# Side-chain choices for a minibinder against ribonuclease VapC

The target is bacterial ribonuclease VapC: MLIDAERTALDLDALIADDDEPAIAAITVAELGVGVEVATGRRKQARTAFLDDVVATLPIIDYDLDVARAHTRLLVAVRAAGRPRGAHDLLIAATALATGRIVVTSDRPGFDGLPGVTVRRPG

The starting minibinder, our first baseline, is: MNEKERIVLFFYLLRYLLPRERRKREGRKMNEKDLEEFREMAKEVEKDADDAADMVKNARGVLIKR

In silico complex, binder last:
């Protein structure tokens, strides 16, 4: 058994208040889109429907000038620390920082220690 | 938590949020039927965990404004 679904639902309900506003960064849409494009047949159809639902339901935050400026601050910090970070993780972190949001992720180590970036796990 | 588990958890997060946001647009709170639908969806994601793992490899996160 990989993940307890009921525990996850309870953890998410406790983590995300009714008036919290979720969104996703544009780069995450691109990553999901790769999965659509490399699939075929029924699998591609299911993945397409899911991604369409995500895009129709959640705000998508573009990479704009505000995000770029936050991104610069993170790149400088990563360079000063001397530890490489995943480029796509930095894009998410920059988007969060620019918009005053926290990052909820199952991949906490990719985001730990980035200045100004608050990270939470869903489970 | 291994890579497959991290990916499954990301899909649980998205699958939890989509119906939640639609309910907010309608002005309705989650009820017992909604929770049962989440449980059934989560079972399907877990059964097909290799499919979920194949769909997304990177950039797994949701941004929350408090």
């Amino acid at each position: 058994m990989l993940i307890d679904a009921e525990r996850t639902a309870l953890d998410l309900d406790a983590l995300i208040a009714d008036d919290d506003e979720p969104a996703i960064a544009a780069i995450t849409v691109a990553e999901l889109g790769v999965g659509v494009e490399v699939a075929t047949g029924r699998r591609k159809q299911a993945r397409t429907a899911f991604l369409d639902d995500v895009v129709a339901t959640l705000p998508i935050i573009d990479y704009d000038l505000d995000v770029a400026r936050a991104h610069t601050r993170l790149l400088v910090a990563v360079r000063a620390a001397g530890r490489p970070r995943g480029a796509h993780d930095l894009l998410i972190a920059a988007t969060a920082l620019a918009t005053g949001r926290i990052v909820v992720t199952s991949d906490r180590p990719g985001f730990d220690g980035l200045p100004g970036v608050t990270v939470r796990r869903p489970g | 938590m291994n890579e497959k588990e991290r990916i499954v958890l990301f899909f649980y997060l998205l699958r939890y949020l989509l119906p939640r946001e639609r309910r907010k647009r309608e002005g309705r709170k989650m009820n017992e039927k909604d929770l049962e639908e989440f449980r059934e969806m989560a079972k399907e994601v877990e059964k097909d965990a290799d499919d979920a793992a194949d769909m997304v490899k990177n950039a797994r996160g949701v941004l929350i404004k408090r």

Every structure and binding effect here is a computer prediction, not a measurement.

## The binder's strand and first helix

The first design makes I64L in the binder's strand, where isoleucine touches target D20, P22, I102 and V104. Per the model, affinity probably does not change, so the baseline stays. Leucine keeps those contacts and the backbone hydrogen bond to I102 and adds target I16, suggesting that either aliphatic shape fits.

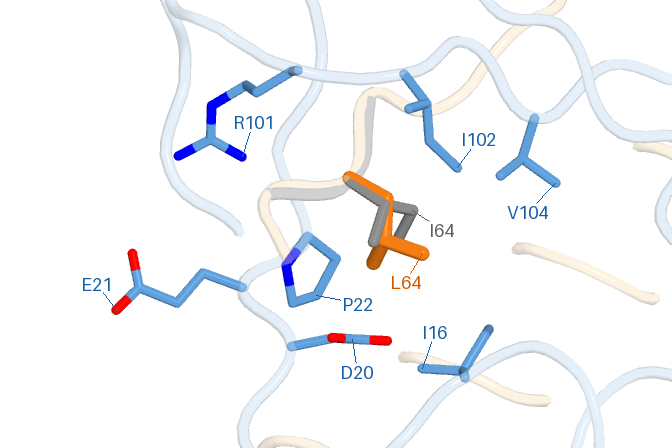
I64L, with the old side chain in gray, the new one in orange, and target residues including I16, P22, I102 and V104 in blue. Here and below, any dashes link polar atoms that lie close in one sampled model; the description keeps to bonds found in a majority of the models.

L14Q changes a first-helix leucine that rests against target F50. Predicted binding deteriorates sharply versus the baseline. No reliable bound structure emerges, but a polar amide plausibly makes a poor partner for that aromatic ring.

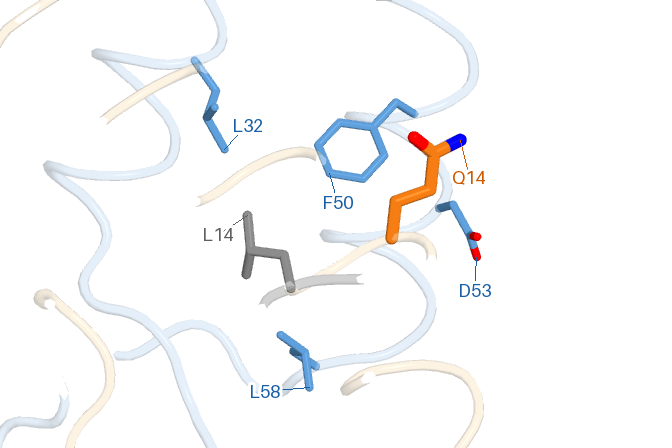
L14Q laid onto the baseline pose, near target L32, F50 and L58.

R22L replaces an arginine salt-bridged to target D53, and K29W a loop lysine that grazes target D18. The computed verdict on the pair is strongly unfavorable. The binder cannot be placed with confidence. Removing positive charges near two aspartates may hurt, though neither mutation is tested alone.

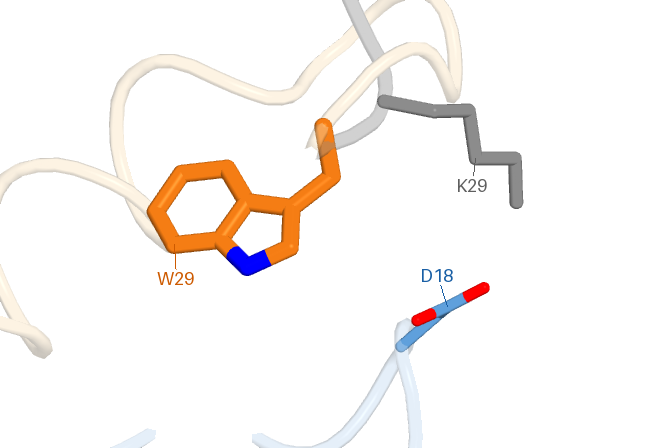
K29W laid onto the baseline pose, beside target D18.

R6K alters an arginine that contacts target S106 and pairs with D107, while A59V enlarges a loop alanine against target I27, T28 and E31. The model flags this design as probably indistinguishable from the baseline. Lysine preserves the arginine's interactions, and valine sits by S106 and D107 instead, so the loop seems able to adjust.

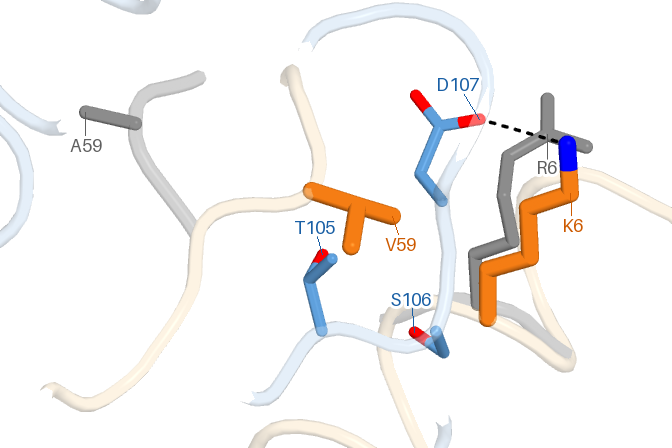
A59V and R6K near target T105, S106 and D107, with the old binder laid onto the new pose.

E46W replaces a second-helix glutamate that touches target M1 and hydrogen-bonds to the backbone of L2 and I3. It comes with I64W, at the strand position facing target P22 and V104. Modelled affinity is about the same. W46 lies against target M1 and I3 without the hydrogen bonds, and W64 additionally reaches target L15 and I16. Both sites appear to have room for bulk.

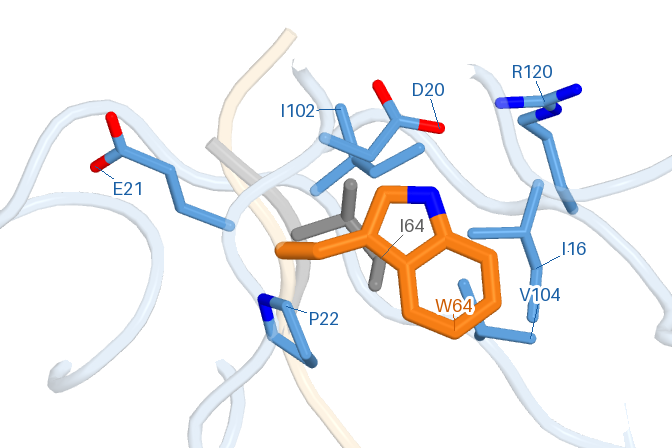
I64W among target I16, D20, P22, I102 and V104.

I64E puts a charge where isoleucine meets target D20, P22, I102 and V104. Predicted binding holds steady. The glutamate forms a salt bridge with target R120, perhaps offsetting repulsion from D20. The backbone bond to I102 survives again and may matter more than the side chain.

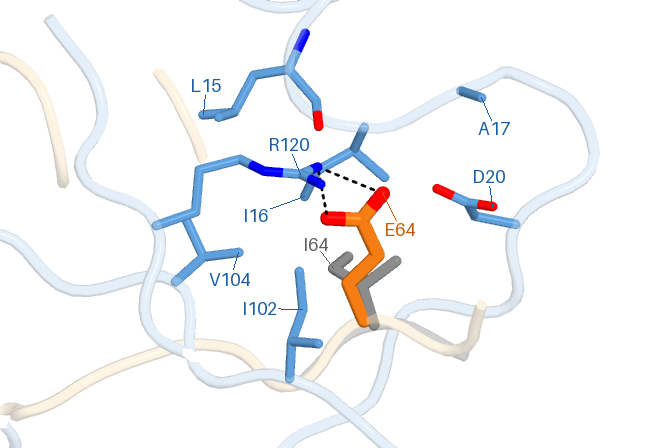
I64E with target I16, D20, I102, V104 and R120.

R22K changes the arginine paired with target D53. The computed call is favorable, and this design becomes the baseline. Lysine keeps the salt bridge and also leans on target T57, so its slimmer tip may fit this spot better. Contacts also shift around binder M55 and A59, leaving the cause uncertain.

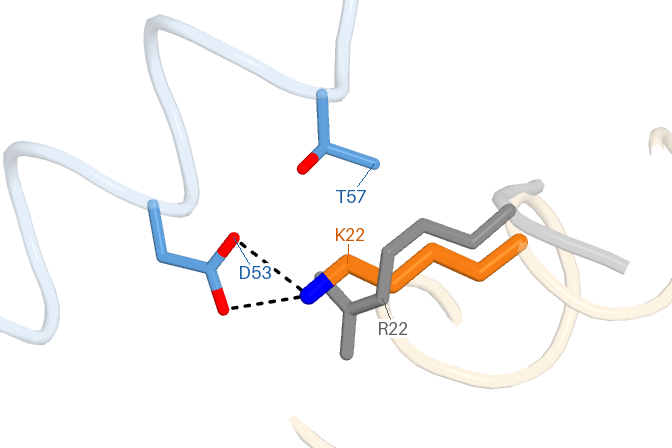
R22K beside target D53 and T57.

## Helix contacts and the neighboring loops

Y16D replaces a tyrosine that lies on target A9 and L12 and hydrogen-bonds to D13, while K29S shortens the lysine skimming target D18. The model flags the pair as probably looser than the baseline. D16 still touches L12 but brings a negative charge next to D13, and S29 makes no lasting contact. Repulsion and lost hydrogen bonds are plausible causes, though K29S could contribute.

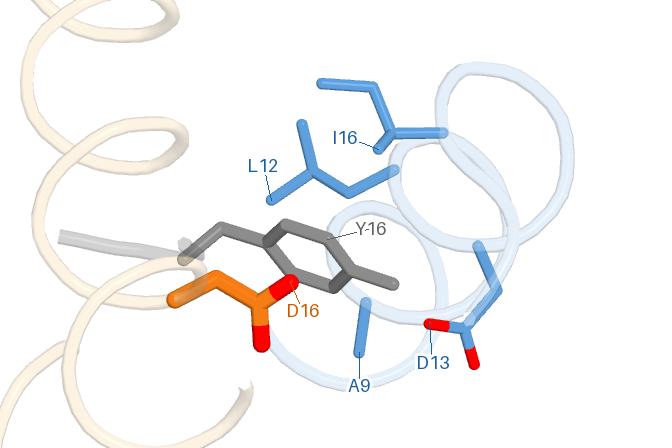
Y16D with target A9, L12, D13 and I16.

E21Q neutralizes a binder glutamate against target P22 and T57, and E46S trims the one at target M1 and L2. Per the model, affinity is probably unaltered. Q21 keeps both contacts while S46 only brushes the target, suggesting that neither charge is essential.

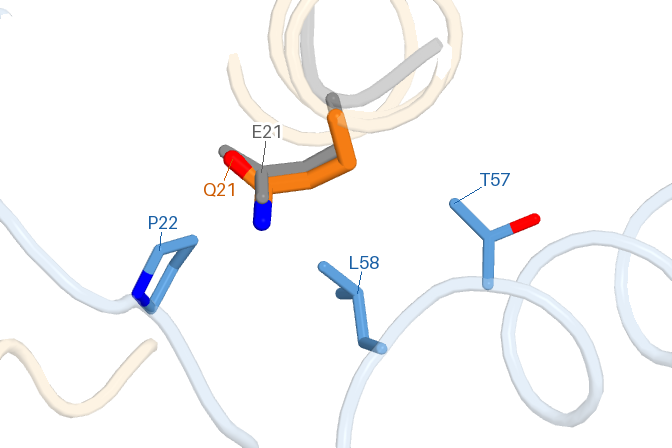
E21Q near target P22, T57 and L58.

L17R changes a leucine resting on target P22, and E46Q changes the glutamate at target M1 and L2. Predicted binding falls far below the baseline. There is no trustworthy pose to inspect. Since position 46 accepts tryptophan and serine in other pairs, the likelier culprit is a long, charged arginine at a nonpolar contact.

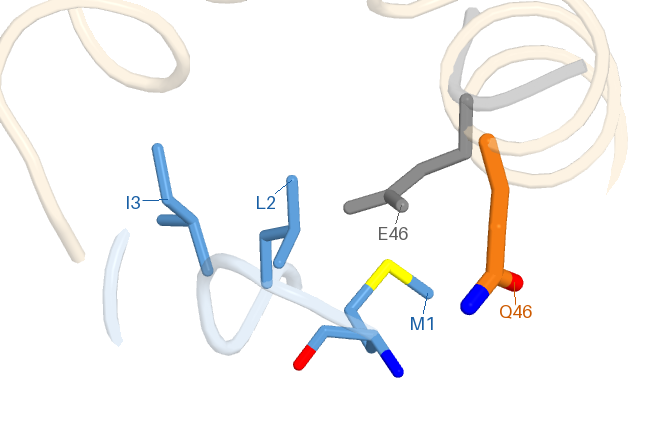
E46Q laid onto the baseline pose, by target M1, L2 and I3.

E46M again varies the residue at target M1 and L2, now alongside R60S, which replaces a loop arginine salt-bridged to target D107. The prediction comes out unfavorable. M46 touches target I3. S60 keeps a backbone hydrogen bond to target T105 and adds bonds to T28 and E31, but the salt bridge is gone. That loss may outweigh the new bonds, although the two mutations cannot be separated.

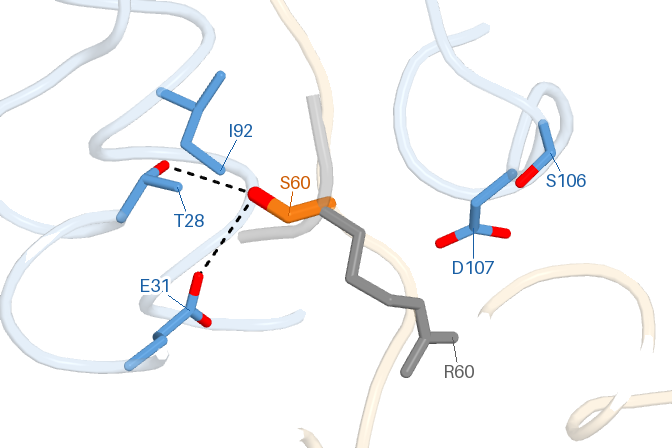
R60S among target T28, E31, I92 and D107.

Y16L replaces the tyrosine on target A9, L12 and D13, and I64Y the strand isoleucine near target D20, P22 and V104. The model marks this design as probably much looser than the baseline. L16 retains the nonpolar contacts but loses the bonds to D13, while Y64 keeps its backbone pairing and loses D20. Position 64 tolerates other large or polar residues, which points toward Y16L without proving it.

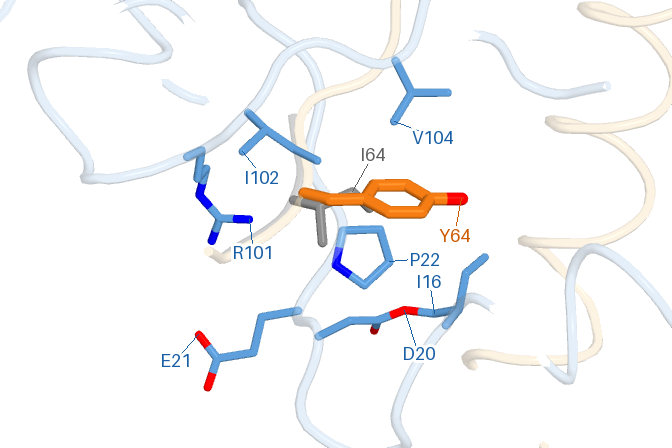
I64Y with target I16, D20, P22, I102 and V104.

A42W enlarges a second-helix alanine that only just reaches target M1 and A5. According to the model, it probably lowers affinity. Tryptophan contacts target I3, A5 and T8, but binder E5, V8 and Y12 all lose touch with I3. The ring seems to gain its place at the first helix's expense.

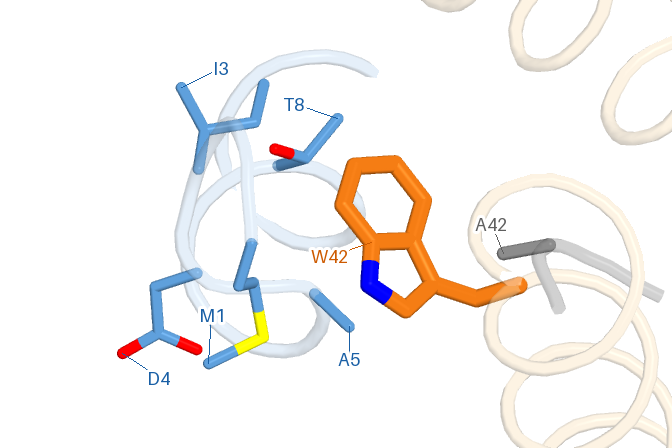
A42W near target M1, I3, A5 and T8.

L18M changes a leucine nestled among target F50, D53, V54, T57 and L58. Computed binding weakens relative to the baseline. Methionine keeps these partners except L58, so leucine's branched end probably fills the patch better than a flexible, unbranched chain.

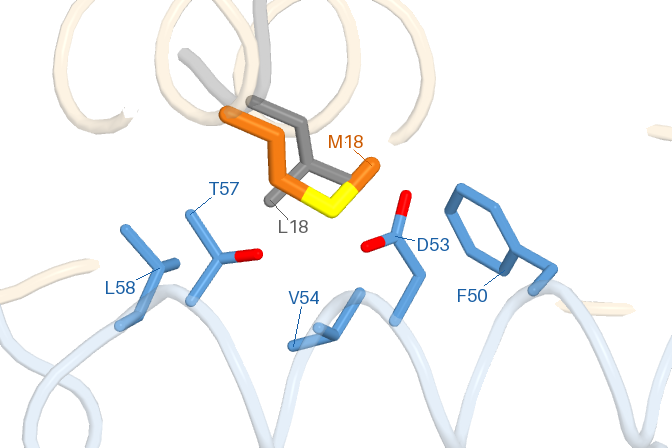
L18M among target F50, D53, V54, T57 and L58.

## Around the target's N-terminus and sheet

Y12L replaces a binder tyrosine on target I3, A5 and T8, and R39I an arginine salt-bridged to target E6. The model's assessment is favorable, and both mutations join K22 in the baseline. The new leucine touches only I3, while I39 lies against A5 and E6. Compact hydrophobic side chains may suit this largely nonpolar stretch, but neither mutation can be credited alone.

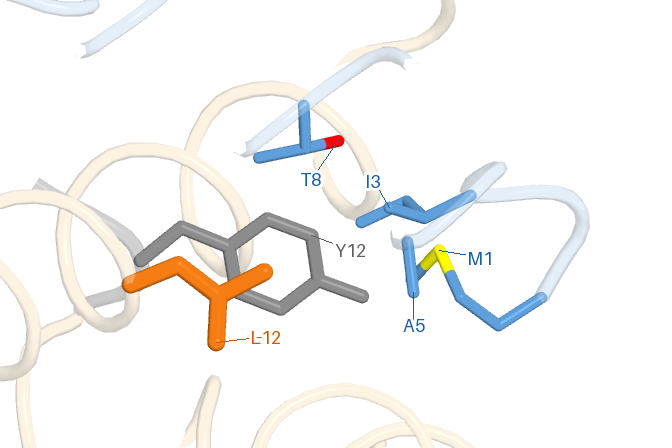
Y12L with target M1, I3, A5 and T8.

R6I changes an arginine that touches target S106 and sits near R121, while I39R restores arginine where isoleucine meets target A5 and E6. The pair is flagged as probably looser in the prediction. I6 contacts target S106 and D107, and R39 touches A5 without regaining its salt bridge. This fits a preference for isoleucine at 39, though R6I may share the blame.

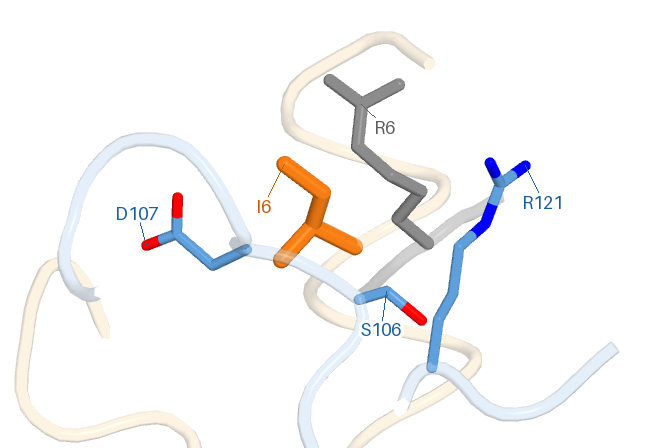
R6I beside target S106, D107 and R121.

A49I enlarges a third-helix alanine touching target M1. Per the model, it probably leaves affinity unchanged. Isoleucine also reaches target I3 as binder V8 loses that contact, so the exchange may simply cancel out.

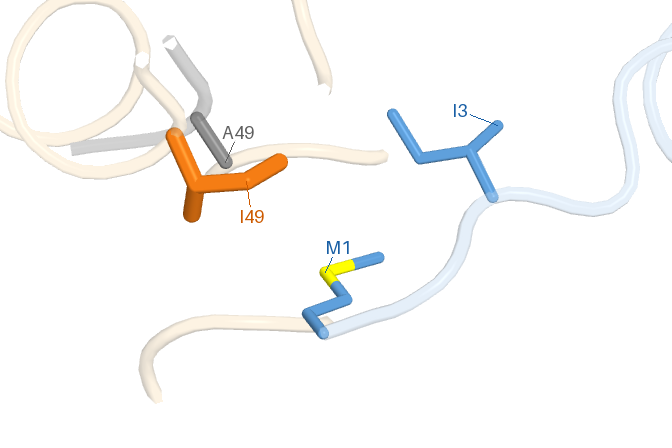
A49I next to target M1 and I3.

K65R alters a strand lysine that pairs with the backbone of target E21 and lies against R101. Predicted binding stays level with the baseline. Arginine keeps the backbone bond and adds a salt bridge to target E21, a gain perhaps balanced by the like charge of R101.

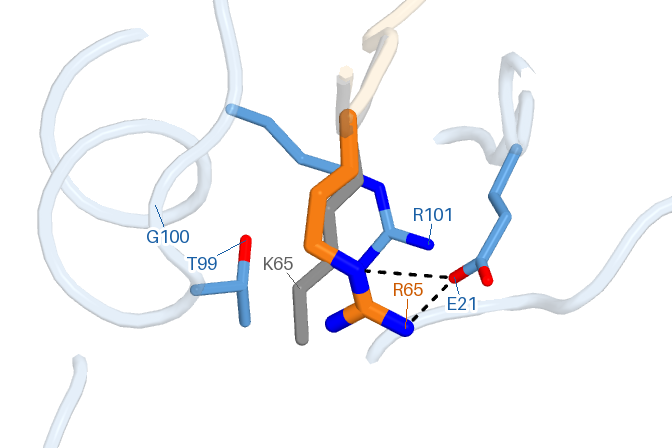
K65R with target E21, T99, G100 and R101.

F10T shrinks a first-helix phenylalanine in glancing contact with target V104 and S106. The computed call is neutral, and the baseline stands. Threonine just brushes S106, so the ring probably contributes little to the interface.

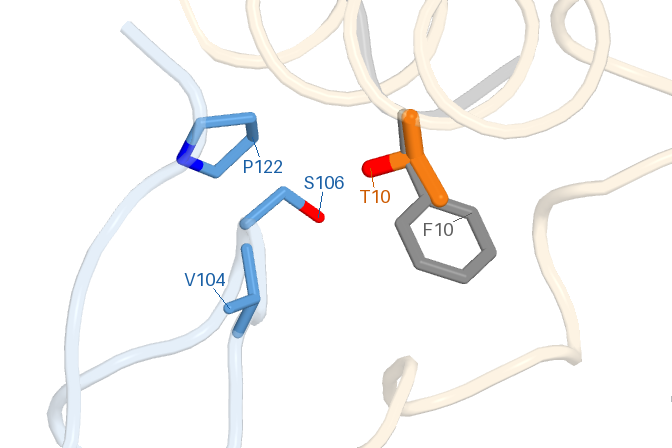
F10T near target V104, S106 and P122.

## The interface as a whole

The best design carries Y12L, R22K and R39I and is predicted to bind far better than the start: MNEKERIVLFFLLLRYLLPREKRKREGRKMNEKDLEEFIEMAKEVEKDADDAADMVKNARGVLIKR

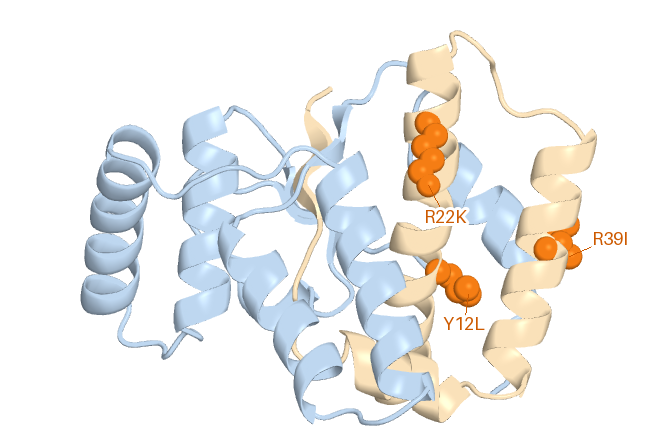
The final complex, with the target in pale blue, the binder in pale orange, and side chains that differ from the start as orange spheres.

The predictions favor a hydrophobic face on the binder's first helix. The clearest evidence is for L14 against target F50 and L18 in the patch from F50 to L58. Paired mutations also suggest keeping leucine at 17, against target P22, and tyrosine at 16, where it both covers target L12 and hydrogen-bonds to D13. Near the target's N-terminus, the favored combination is leucine at binder position 12, isoleucine at 39 and a small residue at 42.

Positive charge appears useful opposite particular target aspartates, with lysine preferred at 22 for D53 and, less certainly, arginine at 60 for D107. Binder residues 62 to 65 pair with the target through their backbone, and the side chains at 64 and 65 have some latitude, as do those at 10 and 49.

The predictions argue against polar or charged residues on the helix's hydrophobic face, an acid at 16 beside target D13, and bulk at 42 that disturbs existing contacts with target I3.